Side-chain chemistry at a nanobody interface with holo-[acyl-carrier-protein] synthase

The site considered here, on bacterial holo-[acyl-carrier-protein] synthase, poses a problem of mixed chemistry. Arginines and glutamates lie close together, beside nonpolar helical surface and a strand with exposed backbone. A binder must cover the nonpolar parts while accommodating charges of both signs. Every structure and every effect on binding described below comes from computation, not from experiment.

The target sequence is: MIIGLGIDIVDIARLEAIYSRFGRRFLEKIFTPRELSVLPDNALSHIAGRFAAKEAAVKALGTGFSRGIGPQDIETLRNENGDPQLHFLQQAALRAQSLGVARGHLSISHERSVAAAVVVLEA

The starting binder, a 119-residue nanobody, is: EVQLVESGGGVVQPGGSLRLSCAASGSISSDSVMAWYRQAPGKQRELVALINSKGKTYSADSVKGRFTISRVNAKDTVYLQMNSLRPEDTALYYCYMQKIKDLYGVDYWGQGTLVTVSS

This is the structural model for those sequences.
Amino acid sequence: MIIGLGIDIVDIARLEAIYSRFGRRFLEKIFTPRELSVLPDNALSHIAGRFAAKEAAVKALGTGFSRGIGPQDIETLRNENGDPQLHFLQQAALRAQSLGVARGHLSISHERSVAAAVVVLEA
Amino acid sequence: EVQLVESGGGVVQPGGSLRLSCAASGSISSDSVMAWYRQAPGKQRELVALINSKGKTYSADSVKGRFTISRVNAKDTVYLQMNSLRPEDTALYYCYMQKIKDLYGVDYWGQGTLVTVSS
């Protein structure tokens, strides 16, 4: 049974402006250690897609980035087949468990100017 | 359950070197990320360096070129070689491990080892 759905679209140019101003300190606030360990250099569209995924995930949880839930509480990594996988940490994990989330589905798409992500949470 | 035990902290003069060690009670060879964090008095805990299971590393800009993280999976041990130490490197240094468990991630923290850089 579907218990959550979220979508988000990120303007890559706006994200580039934030990254240009704050540099790698921005990434360290948004991404988990595991996400940082696999980030390619100069991959702004990749970063935008991952950020959209985090936003979509917290929309699917029904909270947004609130109630102690921050971007580092949502982890998005690819499995061995290259498919994006969703993991919940800390306060996001508590929220997901309280909703009975057993499976999470994530899809990320990119275009020239935007990145989009969709999250579906199932019981 | 995994326990992380840090060692190698101490007092050094500016420009000195230290090597921190982190021994894990469980295997670190699978899809784990090992990292070092530090926390100075009155500051938030910050990432210092990390290394993934494939050996790829990342270091904070404040320590890049001076600190090197490494892992020896056969010994379940992670190291932080700290060179050209500065007073601002004074902090409690924590070993960290993150593992995947299905939909939910699991993280483990050590107790910390103190590094003091003073003249």

Numbering is sequential along each chain and follows no antibody scheme. Initially, the binder's CDR1 and CDR2 face the target helix carrying P33, R34 and S37, while CDR3 runs along the target strand at H87 and F88. All edits are to the binder, and each round starts from the best design so far.

Round 1. D102N alters a CDR3 aspartate that only grazes target H87. The edit yields a binder predicted to be tighter than the starting design, and is carried forward. The asparagine makes the same marginal contact, so the contacts do not explain the gain, although removing a charge may lower the cost of shielding this position from water.

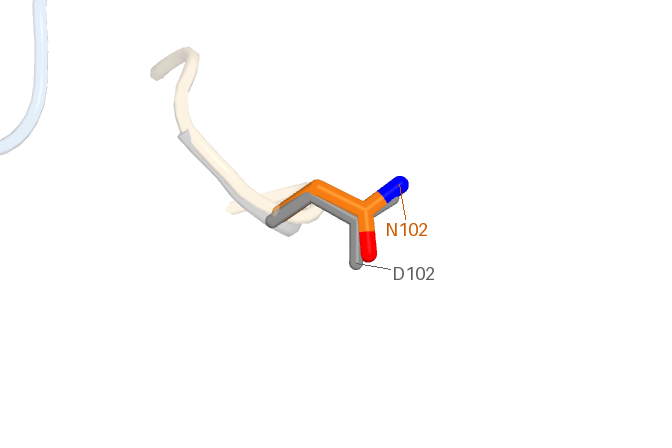
D102N, with no target residue near enough to draw; in the close-ups, the old side chain is gray, the new one orange and target residues blue. These views use one predicted model apiece and draw its polar contacts as dashes; the text follows the consensus of the predictions, so the two can differ.

Round 2. D31K reverses the charge of a CDR1 residue whose backbone hydrogen-bonds to target R34. The binder bearing it is predicted to underperform the best design so far, and is set aside. K31 keeps that bond and forms a salt bridge with target E80, but binder Q98 loses its hydrogen bond to the R34 backbone. The new ion pair may not repay the loss of an acid near R34.

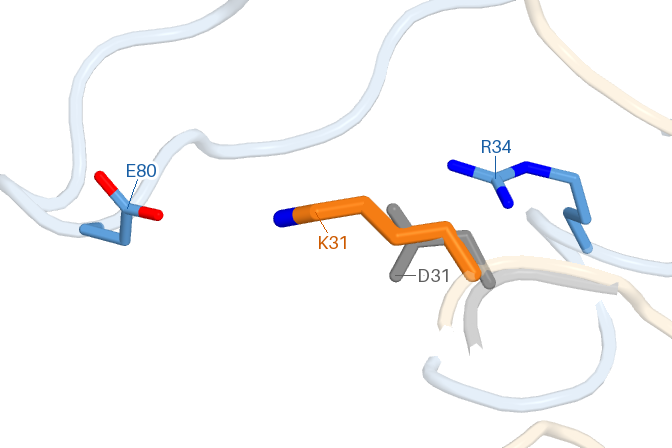
D31K with target R34 and E80.

Round 3. Y104L replaces a CDR3 tyrosine that lies against target F88, A93, A96 and Q97 and hydrogen-bonds to the backbone of target V101. The computed verdict is greatly reduced binding, and the tyrosine stays. The variant cannot be placed reliably on the target. Leucine lacks both ring and hydroxyl, on which this version of the loop may depend for anchorage.

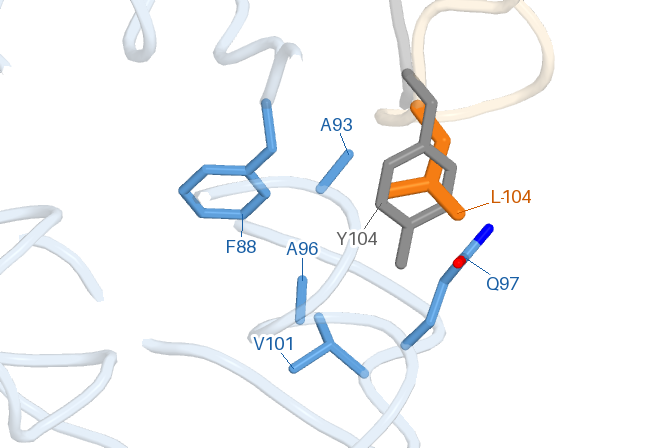
Y104L with target F88, A93, A96, Q97 and V101.

Round 4. I100R puts a charge in place of a CDR3 isoleucine resting against target R34 and H87. It leaves the predicted hold on the target about as it was, and is not adopted. R100 retains both contacts but brings its charge close to R34. Meanwhile, binder D31 gains a salt bridge with R34, the backbone of binder N102 bonds to H87, and binder Y58 loses contact with target L36. Gains and costs plausibly cancel.

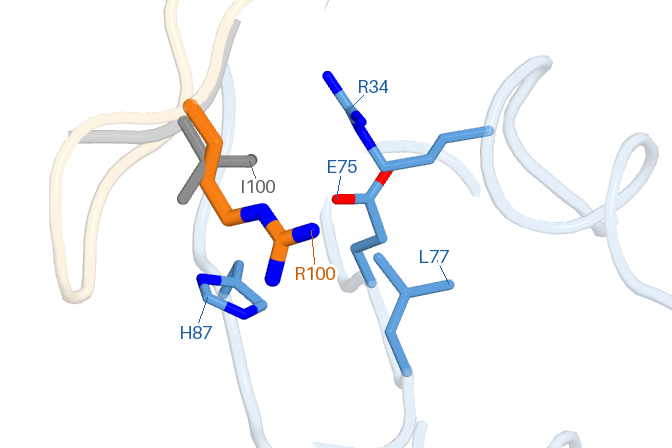
I100R with target R34, E75, L77 and H87.

Round 5. N52S shortens a CDR2 asparagine that touches and hydrogen-bonds to target S37. The edit yields a looser binder in the prediction and is dropped. No dependable bound arrangement emerges, but serine may be too short to reproduce the amide's hydrogen bond.

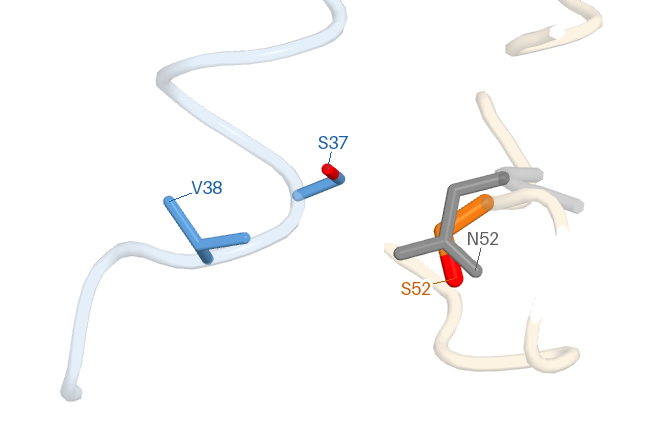
N52S with target S37 and V38.

Round 6. I100R + Y104L + D107E alters CDR3 at the isoleucine beside target R34 and H87, the tyrosine on the patch around target F88 and A93, and an aspartate hydrogen-bonded to target Q90. The binder bearing these edits is predicted to outperform the best design so far, and all three are carried forward. R100, though close to R34, now forms a salt bridge with target E75 and a hydrogen bond with H87. L104 touches target A93 and Q97, while E107 keeps the Q90 bond and also lies against Q90 and target L89. Binder D31 again pairs with R34. Alone, I100R is neutral and Y104L very unfavorable, so the new contacts may compensate for the missing tyrosine. D107E is not tested alone, and no single edit can be credited.

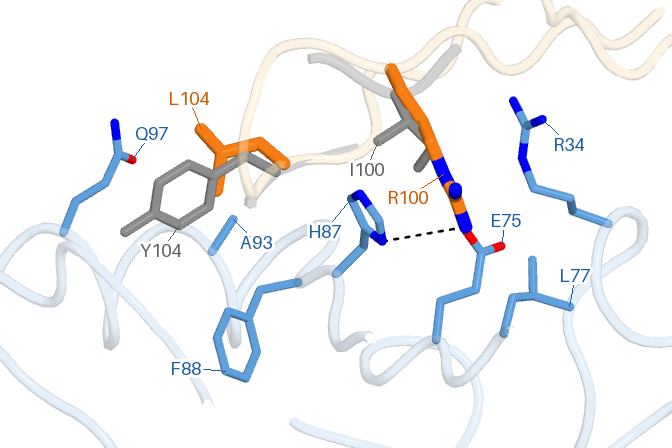
Y104L + I100R with target R34, E75, H87, F88, A93 and Q97.

Round 7. L103V shortens a CDR3 leucine that contacts target F88 and V101 and pairs with F88 backbone to backbone. The verdict is reduced predicted binding, so the leucine remains. Valine preserves the pairing and touches F88 and target R103, but no longer reaches V101. Leucine's length probably fills this nonpolar surface better.

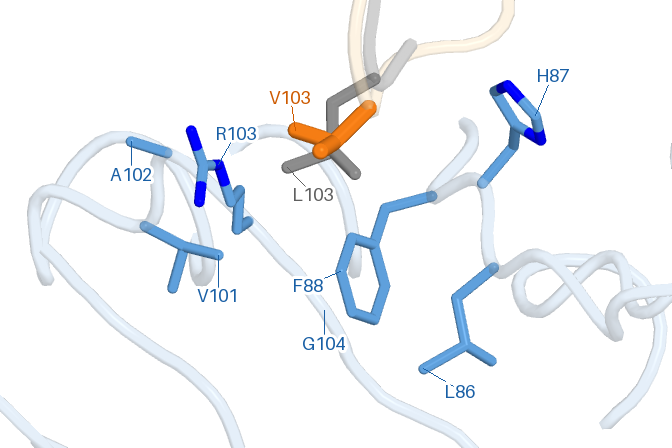
L103V with target F88, V101 and R103.

Round 8. Q98E acidifies a CDR3 glutamine that hydrogen-bonds to target R34 and E75 and touches target L89. The edit leaves the modelled hold much tighter and is carried forward. E98 keeps a backbone hydrogen bond to R34, lies against that arginine and forms a salt bridge with it, while binder A35 gains contact with target P33. The gain comes despite the nearby like charge of E75 and the loss of the salt bridge from binder D31 to R34. A likely reason is complementary pairing: binder E98 takes target R34, while binder R100 takes target E75.

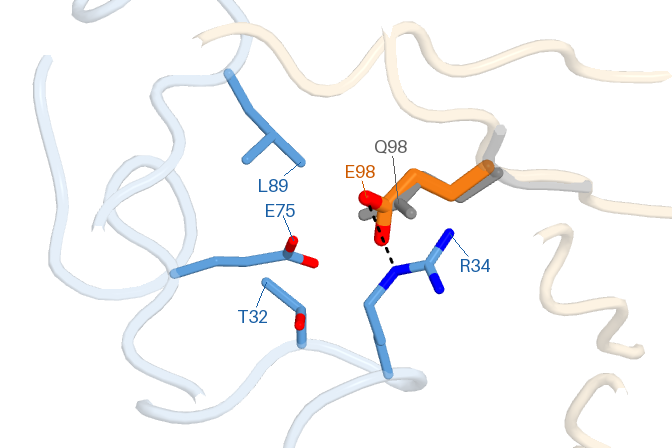
Q98E with target T32, R34, E75 and L89.

Round 9. N52S + L103R + G105F changes the CDR2 asparagine bonded to target S37, along with the CDR3 leucine and glycine that pair with the backbone of target F88. Together they yield a far looser predicted binder, and none is kept. The complex has no trustworthy geometry. N52S is already unfavorable alone; a charge on nonpolar surface and a ring in place of glycine could add to the cost, but their effects cannot be separated.

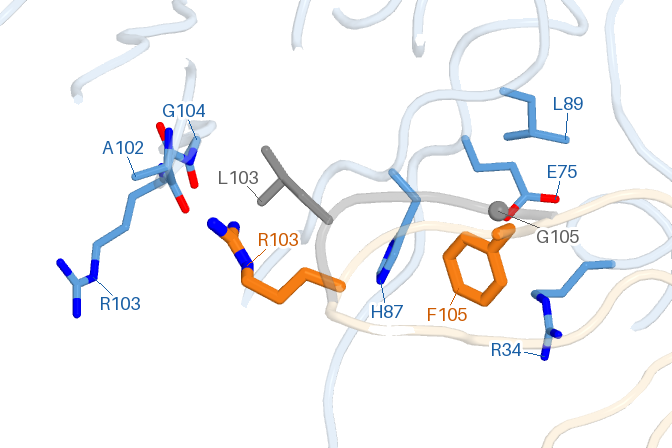
L103R + G105F, laid onto the earlier design's pose, with target R34, E75, H87, L89 and R103.

Round 10. V33R replaces a CDR1 valine seated against target P33 and R34. The binder bearing it is predicted to underperform the best design so far by a wide margin, and is discarded. Its position on the target is uncertain. A long cationic side chain probably crowds this spot and repels R34.

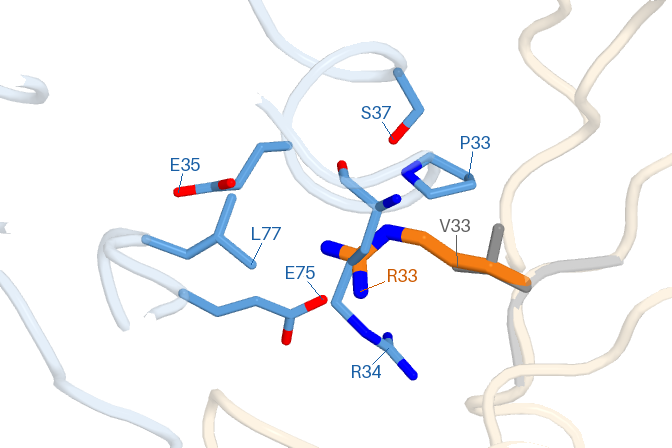
V33R, laid onto the earlier design's pose, with target P33, R34, E35, S37 and E75.

Round 11. S59P + R100G + E107D alters a CDR2 serine that brushes target R24, the CDR3 arginine paired with target E75, and the CDR3 glutamate at target L89 and Q90. The computed verdict is sharply reduced binding, and the set is rejected. No reliable complex is obtained. Glycine cannot form the salt bridge, aspartate has less reach and proline constrains the backbone, any of which could contribute.

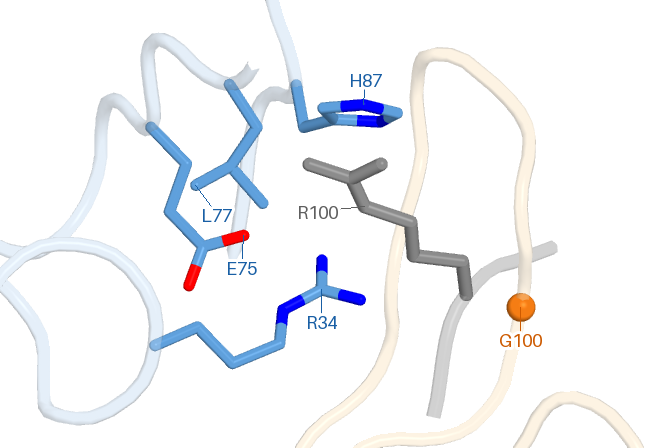
R100G with target R34, E75, L77 and H87.

Round 12. V33W + L103I + L104T changes the CDR1 valine against target P33 and R34, and the CDR3 leucines against target F88, V101, R103 and A93. These edits leave the predicted hold far looser and are not retained. The binder shifts: W33 touches target R34, S37, V38 and L77, but neither it nor binder A35 or Y37 meets P33. Binder D31 loses its bond to R34 and approaches the like charge of target E80. I103 keeps the pairing with F88, while T104 only skims the surface. The bulky tryptophan may drive the shift, though no variant isolates it.

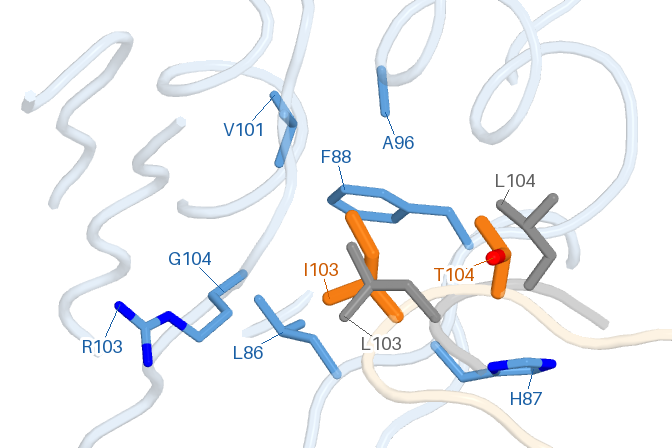
L103I + L104T with target H87, F88, A96, V101 and R103.

Round 13. N52R lengthens and charges the CDR2 residue hydrogen-bonded to target S37. It yields a much looser binder in the model, so the asparagine stays. R52 still bonds to S37 but comes close to target R34, and binder E98 loses its close fit against R34. Charge repulsion probably outweighs a new bond from binder K56 to the S37 backbone. Taken with N52S, this suggests a need for a neutral polar group of intermediate reach.

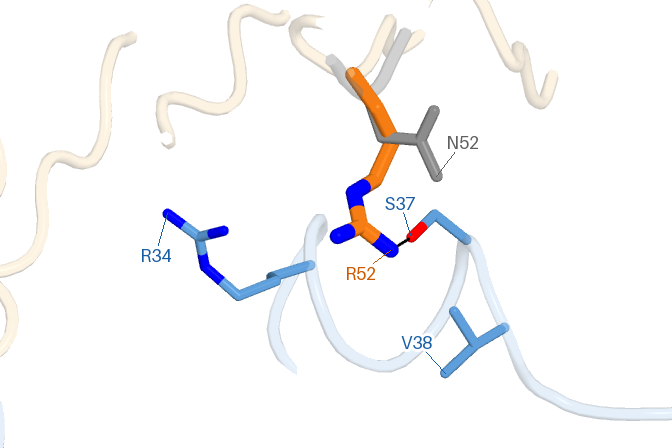
N52R with target R34, S37 and V38.

Round 14. D31Y substitutes a ring for the CDR1 aspartate whose backbone bonds to target R34. The binder bearing it is expected to fall far short of the best design so far, and is set aside. With no credible placement, the cause is uncertain. Both tyrosine and lysine remove an acid near R34, which may matter even without a direct salt bridge.

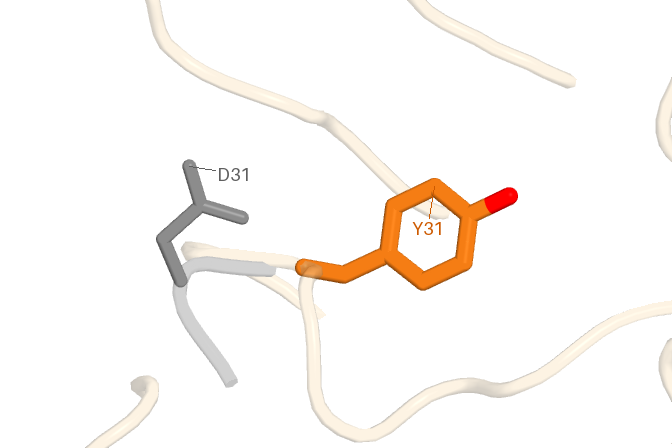
D31Y, laid onto the earlier design's pose, with no target residue near enough to draw.

Round 15. K56R exchanges one base for another at a CDR2 position in glancing contact with target S37. The verdict is essentially unchanged predicted binding, and the lysine is retained. R56 is equally peripheral, which probably explains the indifference, although binder D31 regains its salt bridge with target R34.

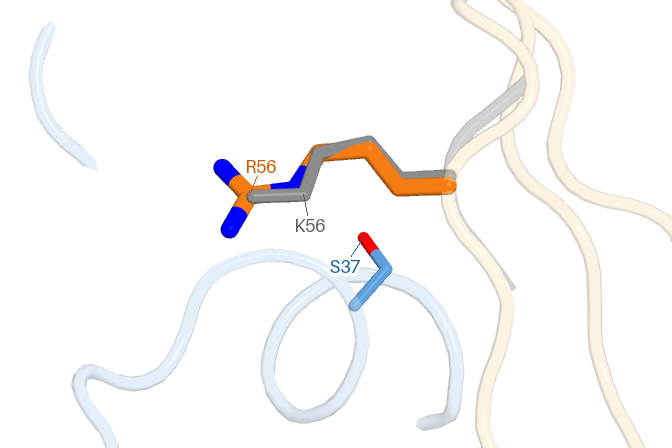
K56R with target S37.

Round 16. Y96F removes the hydroxyl from a CDR3 tyrosine lying against target P33. It leaves the computed hold looser and is not adopted. F96 still meets P33, and binder K56 and E107 gain contact with target S37 and Q90, respectively. These contacts do not account for the loss; the hydroxyl may help support the binder's own structure.

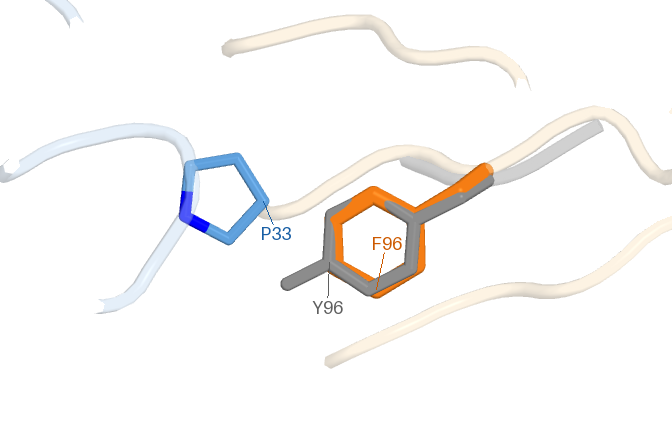
Y96F with target P33.

Round 17. L104F restores a ring at the CDR3 position where leucine touches target A93. The edit yields a binder predicted to be equivalent to the best design so far, and the leucine stays. F104 extends to target F88 and Q97, and binder D31 pairs with target R34, without net benefit. With the loop's other contacts in place, a ring here appears to be dispensable.

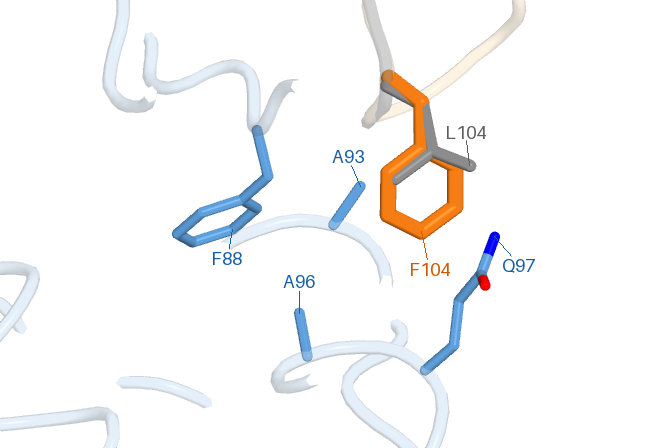
L104F with target F88, A93, A96 and Q97.

The best design overall is that of round 8, carrying Q98E + I100R + D102N + Y104L + D107E. Its interface is modelled with confidence, and it is predicted to bind far better than the starting nanobody.

Its sequence is: EVQLVESGGGVVQPGGSLRLSCAASGSISSDSVMAWYRQAPGKQRELVALINSKGKTYSADSVKGRFTISRVNAKDTVYLQMNSLRPEDTALYYCYMEKRKNLLGVEYWGQGTLVTVSS

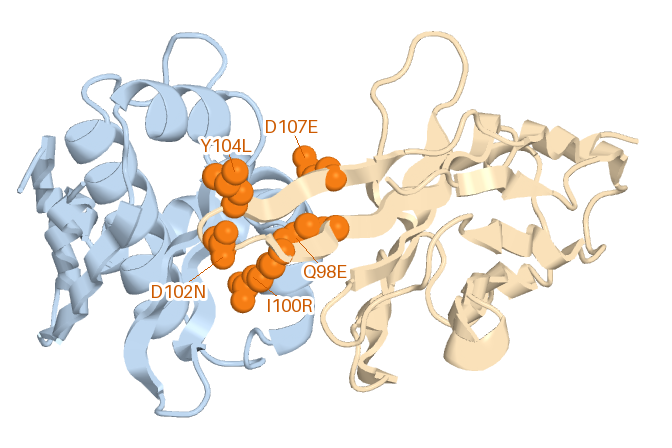
The final complex, with the target pale blue, the binder pale orange and the side chains that differ from the start as orange spheres.

The predictions favor, above all, a binder that answers target R34 with an acid, E98, while the neighboring R100 pairs with target E75. Further positive charge near R34, at binder positions 31, 33 or 52, is disfavored, and position 31 does best as aspartate. Around target P33, the preferred arrangement is a compact V33 with tyrosine at 96, supported by binder A35, Y37 and L50. Target S37 is best met by the neutral amide of N52. Binder Y58, D61 and E46 contact target R24, E28 and R25, but remain untested.

Along the target strand, the favored designs keep the backbone pairing of binder L103 and G105 with F88, asparagine at 102, and glutamate at 107 beside target L89 and Q90. Position 103 prefers leucine to the shorter valine. Position 104 takes a sizeable hydrophobic side chain against target A93, although leucine is tolerated there only alongside other CDR3 edits. An added contact is not in itself a gain: the predictions reward matched charge and close fit that preserve the existing seating on target P33 and F88.